# Reading an antibody interface with a VapC family toxin

The target is a VapC family toxin from a type II toxin-antitoxin system of Nostocales: MSIYILDTNIVTLLQHEDNQIIQRIRVVDSSNIFVTTITLEEQLKGRLAIINKCNSNQNLQGLASAHRNLKLTQNFFCSLNLLEFNEAACECYKKLRQQKINRGSQDLRIAAIALVNRAIVVTQNRQDFKKVPDLSIEDWTR

The starting binder is an antibody Fv: VH: EVTLKESGPALVKPTQTLTLTCTFSGFLSRFNIIEIGWIRQPPGKALEWLANIRWSLDKFYNPSLKNRLTISKDTSKNQVVLTMTNMDPVDTATYYCARVYFGKIYVWGQGTMVTVSS VL: DIQMTQSPSSLSASVGDRVTITCLASEDVFGELAWYQQKPGKAPKLLIYAADGLLSGVPSRFSGSGSGTDYTLTISSLQPEDFATYYCQQHLALPLTFGGGTKVEIK

Predicted starting complex, target first:
């Protein structure tokens, strides 16, 4: 059975209940669908940035909403299977950087996690991810 | 596919209570992150947010209307109910139920027109 | 409450034109802004979230930009099916608030 890792953009589409993503998730065993702590980090950074801005501007109504959004983000990721950027993925990432693969640092880290776990990366950006050697890629938005 | 359908009376007399029901289907239940909201639009006018409810039972109301609004859910029927007391002709509008995430309204029902008149 | 002001209230343009609609918030919304399209007799449809995030299935001719209090929706090459009213909406704080709308008419 294939293991799937959703990239950050695909996780955003899932959170907005994109029909194509939902249809594919319904036919795949949920135990085989993963997200990464790379995506979690990116979304939490966004939540914390809004909280910080609301505090700096003394915007209490915005602050309440920003904390509500932080709680919602935590609940979403707690309902998912998470893969970490572990020691093996770090070593894989280092080797990919030495090969001078021209990808954003966060996407390359997701690719490293996928390679270590022999997983398929689900992404809308096949062109950029296919530059990573030996990486399996699918586009669930077709 | 996520679907939403509003039901309720098309005509309400002034001072009566409006009850609207939103029936929804099609959703990834494993994520347990569901927020249903109500928005209205008077004829030819802008949209106005009324209320949201989360599956965690958190409820949020537009402060300008909060003494008139009650939102609740019936989990056994996949329904969310909005009541609005003391209806007035200025409350004549199309009422939409909606799926909400981070304050964005990503799926809208078709809407139901409610006219308030004698 | 955060007030949202759209301009223009209406505009006419030809097929193929670049159309720009602006939305001003009464206070900084930190990019927490959405754009909706509403065709006559229909419910609104979300186009853009977080100021510049395009939903899957929305044509690439639509784009959003802006920061702080000033936000813009752009249609790079207007098509006949883009005849509609467009609304901005802030999603920073409750109550959620909408702009007054911009009606786009094809000349």
């Amino acid at each position: 059975m294939s293991i799937y890792i959703l990239d950050t953009n695909i996780v955003t589409l899932l959170q907005h209940e994109d029909n194509q993503i939902i249809q594919r998730i319904r036919v795949v065993d949920s135990s085989n669908i993963f997200v990464t702590t790379i995506t979690l980090e990116e979304q939490l950074k966004g939540r914390l940035a809004i909280i910080n801005k609301c505090n700096s501007n003394q915007n209490l109504q915005g602050l309440a909403s920003a904390h509500r959004n932080l709680k919602l983000t935590q609940n979403f990721f707690c309902s998912l299977n998470l893969l970490e950027f572990n020691e093996a993925a770090c070593e894989c990432y280092k080797k990919l950087r030495q090969q001078k693969i021209n990808r954003g640092s966060q996407d390359l880290r997701i690719a490293a996690i996928a390679l270590v776990n022999r997983a398929i990366v689900v992404t809308q950006n096949r062109q950029d991810f296919k530059k990573v050697p030996d990486l399996s890629i699918e586009d669930w938005t077709r | 596919e996520v679907t939403l359908k509003e039901s309720g009376p098309a005509l309400v007399k002034p001072t009566q209570t409006l009850t609207l029901t939103c029936t929804f289907s099609g959703f990834l239940s494993r994520f347990n992150i569901i927020e249903i909201g109500w928005i209205r639009q008077p004829p030819g006018k802008a949209l106005e947010w009324l209320a949201n409810i989360r599956w965690s039972l958190d409820k949020f109301y537009n402060p300008s209307l909060k003494n008139r609004l009650t939102i609740s859910k019936d989990t056994s029927k996949n329904q969310v109910v909005l009541t609005m007391t003391n209806m007035d002709p200025v409350d004549t509008a199309t009422y939409y139920c909606a799926r909400v995430y981070f304050g964005k309204i990503y799926v809208w029902g078709q809407g139901t027109m409610v006219t308030v008149s004698s | 409450d955060i007030q949202m002001t759209q301009s223009p209230s209406s505009l006419s343009a030809s097929v193929g034109d670049r159309v720009t609609i602006t939305c001003l918030a009464s206070e900084d919304v930190f990019g927490e802004l959405a754009w909706y399209q509403q065709k006559p007799g229909k419910a609104p449809k979300l186009l853009i979230y977080a100021a510049d995030g395009l939903l899957s299935g929305v044509p690439s001719r639509f784009s959003g930009s802006g920061s702080g209090t000033d936000y813009t929706l752009t249609i790079s090459s207007l098509q006949p099916e883009d005849f509609a009213t467009y609304y901005c909406q802030q999603h920073l704080a409750l109550p959620l608030t909408f702009g007054g709308g911009t009606k786009v008419e094809i000349k």

Residues are numbered sequentially along each chain. All structures and binding outcomes here come from computed models of the complex, and none has been measured.

The site is mostly helical. At the start, the heavy-chain CDR-H3 loop meets target Q15, H16 and E17 and reaches across to R47, N69 and L72. CDR-H1 covers hydrophobic target residues including L14, I22 and L80, while CDR-H2 faces the target's basic R68 and K71. The light chain lies along target I50 to Q61 and also reaches T12 to D18.

Each mutant is made from, and compared with, the working design, meaning the best design so far.

## The light-chain contacts and the edge of CDR-H1

With light-chain F30D, computed binding goes down sharply. In CDR-L1, the phenylalanine rests against target I50, K53, C54 and N57, whereas the aspartate mutant cannot be placed reliably on the target. A carboxylate is costly to remove from water and may suit this partly nonpolar patch poorly, despite the nearby lysine. The phenylalanine stays.

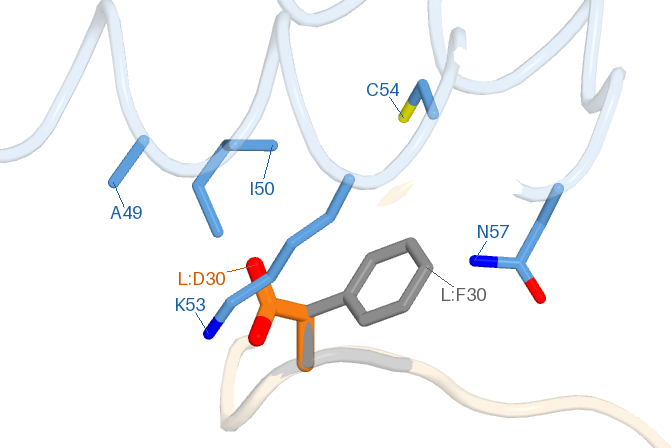
Light-chain F30D overlaid on the earlier design's pose, with the old side chain in gray, the new one in orange and target residues, including I50, K53, C54 and N57, in blue. The close-ups each come from a single predicted structure, whose polar contacts are dashed; the discussion ignores those that don't recur across predictions.

Heavy-chain R30S leaves predicted affinity about the same. This CDR-H1 arginine only grazes target S30 and S79, and serine still grazes S79. There seems to be little interaction to lose, and the working design is unchanged.

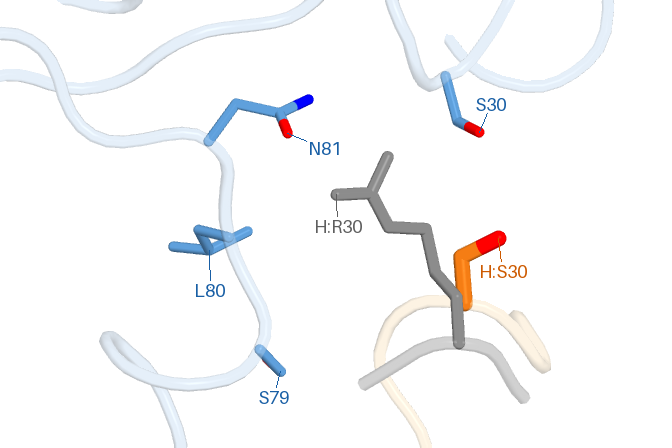
Heavy-chain R30S beside target S30, S79, L80 and N81.

The light-chain A93G mutant is predicted to bind more weakly. The CDR-L3 alanine sits against target Q61, and with glycine the model gives no dependable bound arrangement. Losing the methyl group removes packing surface and frees the backbone, and either effect could be responsible. Alanine is retained.

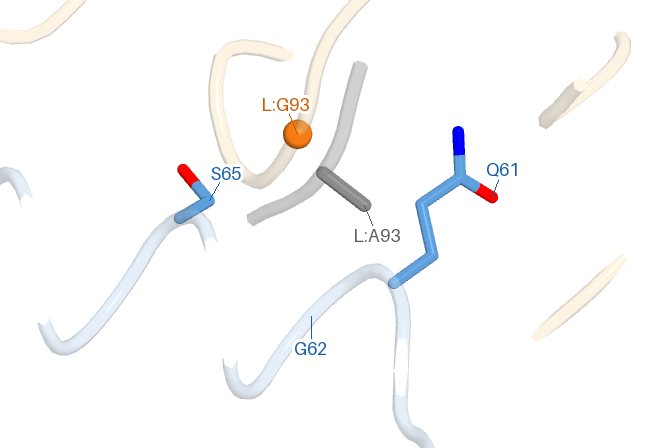
Light-chain A93G with target Q61, G62 and S65.

Computed binding holds steady with light-chain F30M. Methionine keeps the packing against target I50, K53 and C54 but not N57, and elsewhere heavy-chain V2 loses contact with target E17. A flexible hydrophobic side chain can apparently stand in for the ring, but it brings no advantage and is not adopted.

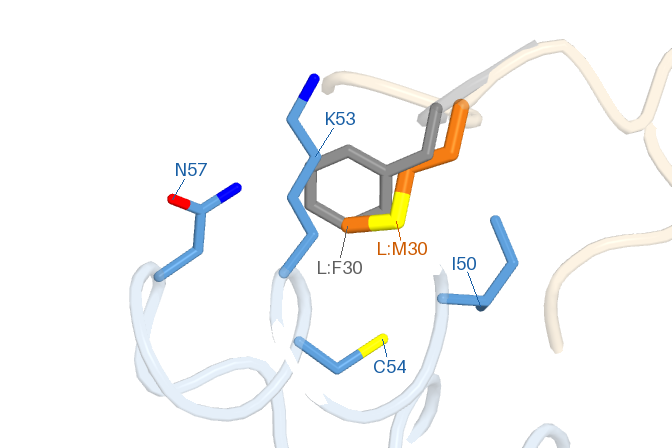
Light-chain F30M alongside target I50, K53, C54 and N57.

## Around target H16 and E17, and the flanking loops

Heavy-chain Y106S makes predicted affinity much higher. The CDR-H3 tyrosine lies against target H16 and E17 and hydrogen bonds to E17. Serine preserves the H16 contact and the hydrogen bond with far less bulk. Elsewhere, light-chain S56 gains a hydrogen bond to target Q20, and heavy-chain D58 loses its salt bridge to target K71.

One reading is that the ring crowds this polar stretch, and that removing it lets the Fv settle differently. This mutant becomes the working design.

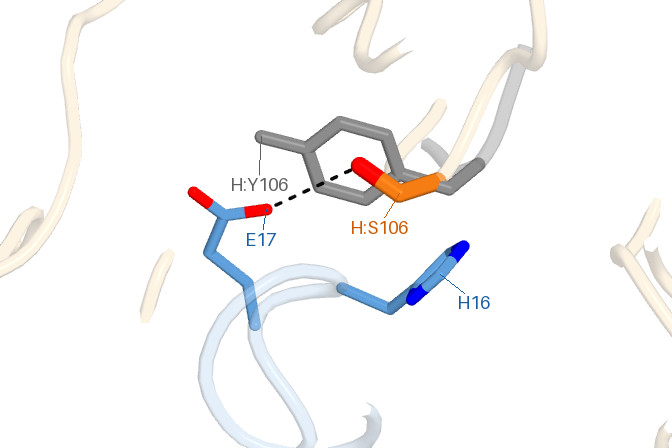
Heavy-chain Y106S next to target H16 and E17.

For heavy-chain F31Y/S106E, computed binding is essentially unchanged. In the working design, F31 of CDR-H1 contacts target L14, I25, S30 and L80, whereas tyrosine contacts L14, F76 and L80. Glutamate at 106 hydrogen bonds to target H16 in place of serine's bond to E17. Among other shifts, the salt bridge from heavy-chain D58 to target K71 returns, and the backbone hydrogen bond from heavy-chain G26 to target R26 disappears.

Neither substitution is kept. The tolerance of glutamate hints that the earlier gain owes more to removing tyrosine than to serine itself, although paired substitutions can mask each other.

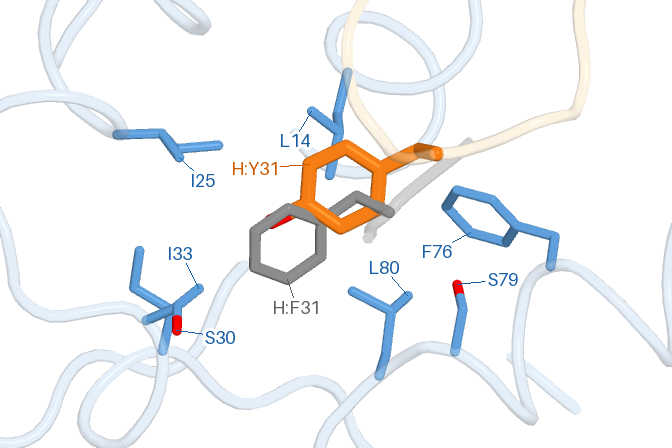
Heavy-chain F31Y among target L14, I25, S30, F76 and L80.

Light-chain L94D is predicted to bind about as tightly as the working design. The CDR-L3 leucine skims target Q61, S65 and R68, while aspartate forms a salt bridge with R68. At an interface edge, an ion pair may only just repay the cost of displacing water, which could explain why it adds nothing. Leucine remains.

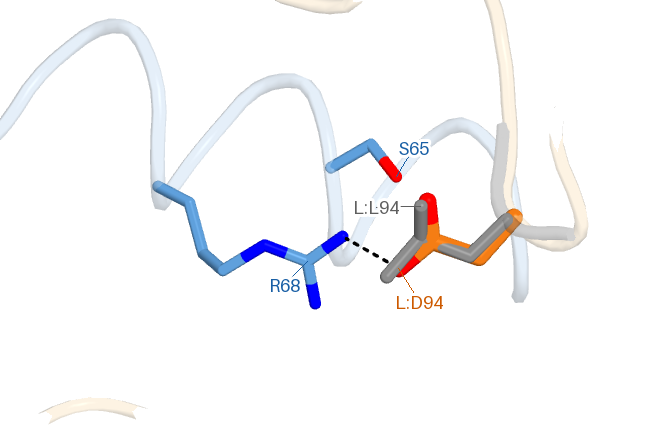
Light-chain L94D with target S65 and R68.

Predicted affinity is lower with heavy-chain F27R. The CDR-H1 phenylalanine leans on target E17, but arginine finds no lasting partner, despite its opposite charge. Heavy-chain V2, G26 and I33 also lose their contacts with target E17, R26 and L72, respectively. Gains elsewhere, such as a hydrogen bond from heavy-chain R30 to the backbone of target S79, do not compensate. The ring probably helps seat the loop, and it is retained.

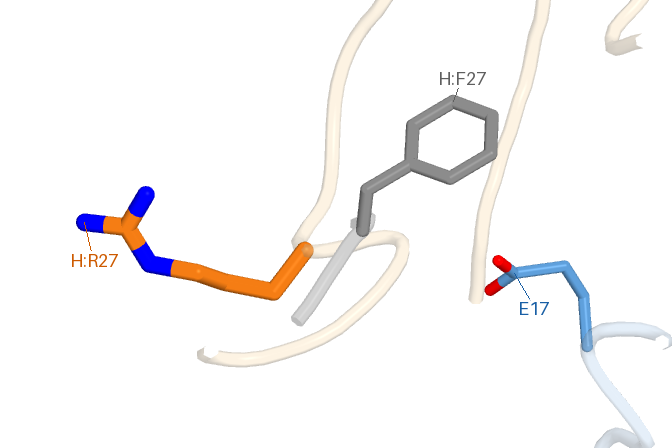
Heavy-chain F27R beside target E17.

## CDR-H3, CDR-H2 and the target helix bearing R68

Computed binding goes up with heavy-chain F102A. The CDR-H3 phenylalanine presses against target R47, N69 and L72, which alanine scarcely reaches. Heavy-chain I33 picks up a contact with target Q15, and heavy-chain R30 loses one with target S30.

The contacts alone do not explain the gain. Possibly a large ring fits awkwardly beside the polar arginine and asparagine, so that its packing costs more than it returns. F102A joins Y106S in the working design.

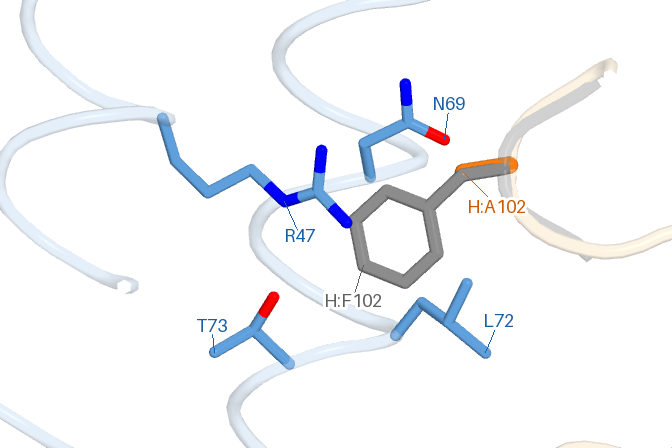
Heavy-chain F102A with target R47, N69, L72 and T73.

Combining heavy-chain Y101F with light-chain F30I has little effect on predicted affinity. Phenylalanine at 101 loses tyrosine's hydrogen bond to target Q15 but still covers Q15, H16 and L72. Isoleucine in the light chain contacts target I50, K53 and C54, where the ring in the working design meets K53, C54 and N57. Several contacts of CDR-H1 and CDR-H2 also rearrange. The tyrosine hydroxyl appears dispensable in this combination, and the pair is not carried forward.

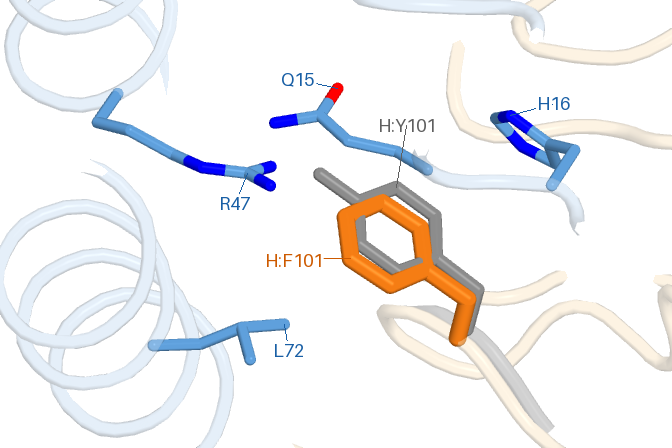
Heavy-chain Y101F among target Q15, H16, R47 and L72.

The heavy-chain R54E/K104V mutant is predicted to bind more tightly. In CDR-H2, R54 holds a positive charge close to target R68, and glutamate replaces that pairing with salt bridges to R68 and K71. In CDR-H3, valine rests on target H16, as lysine does. Light-chain S56 gains a backbone hydrogen bond to target D18 and packing with T141, while heavy-chain I33 leaves target Q15 and light-chain L55 leaves target H16.

Relief of charge repulsion is a plausible cause, but the substitutions arrive together, so neither can take the credit alone. Both enter the working design.

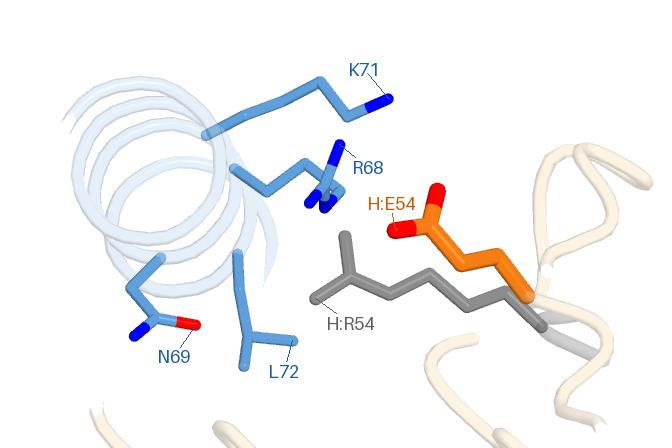
Heavy-chain R54E facing target R68, N69, K71 and L72.

With heavy-chain W55T, computed binding stays level. The CDR-H2 tryptophan touches target N75, and threonine makes no persistent contact. For all its size, the indole seems to contribute little overall. The working design keeps tryptophan.

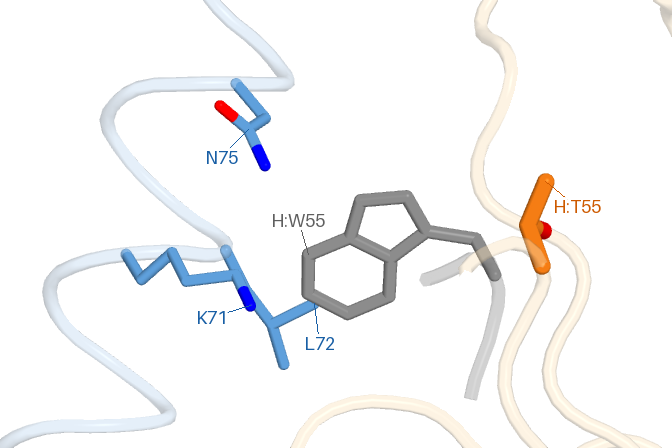
Heavy-chain W55T near target K71, L72 and N75.

Heavy-chain E54Q together with light-chain F30N gives similar predicted affinity. Glutamine lies against target R68 without glutamate's salt bridges. Asparagine keeps the contact with target K53 but gives up C54 and N57, and heavy-chain Y101 loses its packing with target H16.

The mutant is not adopted, but it informs both positions. At heavy-chain 54, avoiding a positive charge may matter more than forming salt bridges. At light-chain 30, asparagine is close to aspartate in size, which suggests that the F30D penalty comes from charge more than from lost bulk. That comparison is tentative because the backgrounds differ.

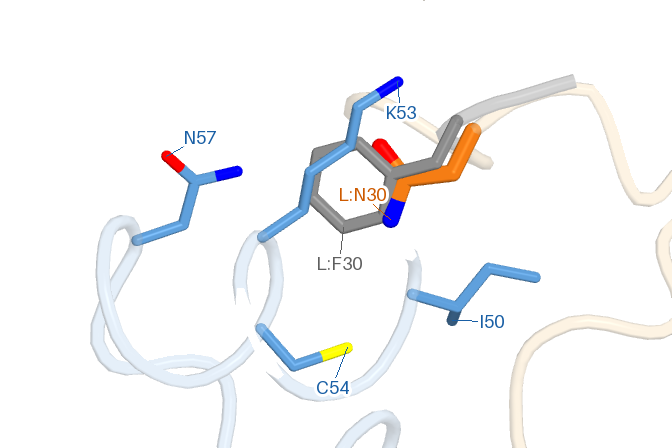
Light-chain F30N alongside target I50, K53, C54 and N57.

## The patch at target L14 and L80, and the interface rim

Heavy-chain F31Y on its own makes no appreciable difference to computed binding. Phenylalanine now contacts target L14 and L80. Tyrosine keeps these, adds I25 and S30, and hydrogen bonds to the backbone of target S30, while heavy-chain N32 gains a hydrogen bond to target E17. The cost of partly burying a hydroxyl may cancel the extra interactions, and phenylalanine stays.

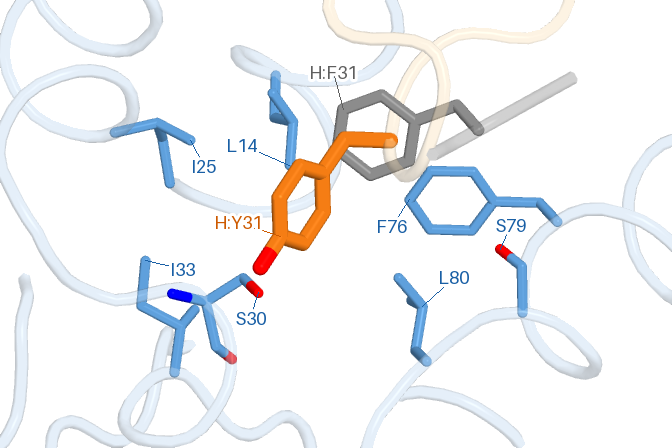
Heavy-chain F31Y with target L14, I25, S30 and L80.

When heavy-chain F31Y is paired with light-chain L94I, predicted affinity again holds steady. Tyrosine makes the same contacts as in the single mutant. Isoleucine brushes target Q61 and S65 without leucine's faint contact with R68, and light-chain E32 loses its packing with target I50. Exchanging similar side chains at so marginal a position appears to matter little, and neither substitution is kept.

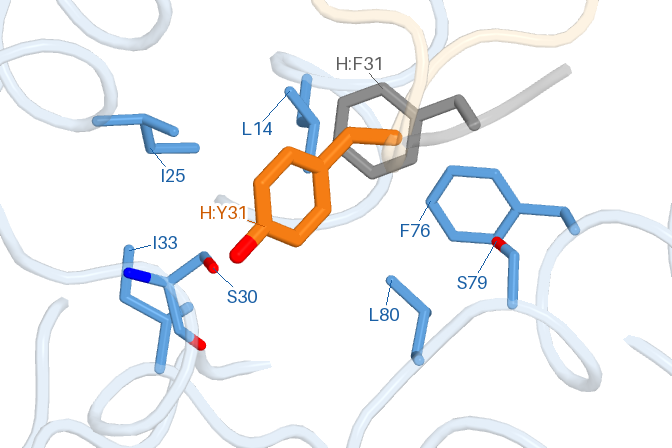
Heavy-chain F31Y in the paired mutant, with target L14, I25, S30 and L80.

Heavy-chain F60Y/V104S is predicted to bind about as well as the working design. Either ring at position 60 of CDR-H2 lies against target R68, while serine at 104 retains only a trace of valine's contact with target H16. Heavy-chain Y101 gains a hydrogen bond to target R47, and light-chain L55 regains target H16, perhaps making up for the smaller side chain. The working design does not change.

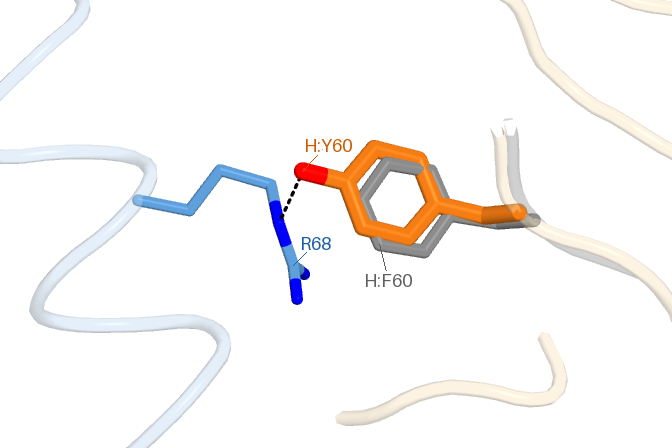
Heavy-chain F60Y beside target R68.

## The interface as a whole

The best design of the series carries heavy-chain R54E/F102A/K104V/Y106S: VH: EVTLKESGPALVKPTQTLTLTCTFSGFLSRFNIIEIGWIRQPPGKALEWLANIEWSLDKFYNPSLKNRLTISKDTSKNQVVLTMTNMDPVDTATYYCARVYAGVISVWGQGTMVTVSS VL: DIQMTQSPSSLSASVGDRVTITCLASEDVFGELAWYQQKPGKAPKLLIYAADGLLSGVPSRFSGSGSGTDYTLTISSLQPEDFATYYCQQHLALPLTFGGGTKVEIK

Its predicted affinity is much higher than that of the starting Fv, and its interface is modelled with confidence.

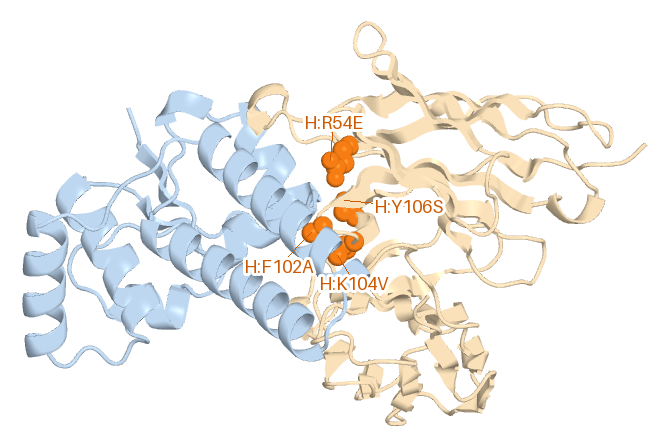
The whole final complex, with the target in pale blue, the binder in pale orange and the side chains that differ from the start as orange spheres.

The predictions favor a binder centered on target Q15, H16 and E17. Heavy-chain R99 forms a salt bridge with E17, heavy-chain Y101 covers Q15 and H16, and light-chain Y49 and S56 extend the contact to target T12, D18 and Q20. Heavy-chain L28, F31 and I33 supply hydrophobic packing nearby. Of these binder residues, only Y101 and F31 are varied, and each appears to accept either phenylalanine or tyrosine.

Heavy-chain F27 against target E17 and light-chain A93 against target Q61 are worth preserving, since computed binding goes down with arginine and glycine, respectively. In CDR-H3, the models prefer a small residue at 102 and a nonaromatic one such as serine at 106. They also favor an acidic or neutral side chain at heavy-chain 54, opposite target R68 and K71, in combination with an uncharged one at heavy-chain 104. Light-chain 30 accepts a range of neutral side chains.

The things to avoid, by these predictions, are aspartate at light-chain 30, bulky rings at heavy-chain 102 and 106, and the pair of positive charges at heavy-chain 54 and 104. On this surface, easing likely crowding and repulsion does more for predicted affinity than adding hydrogen bonds or salt bridges at the rim.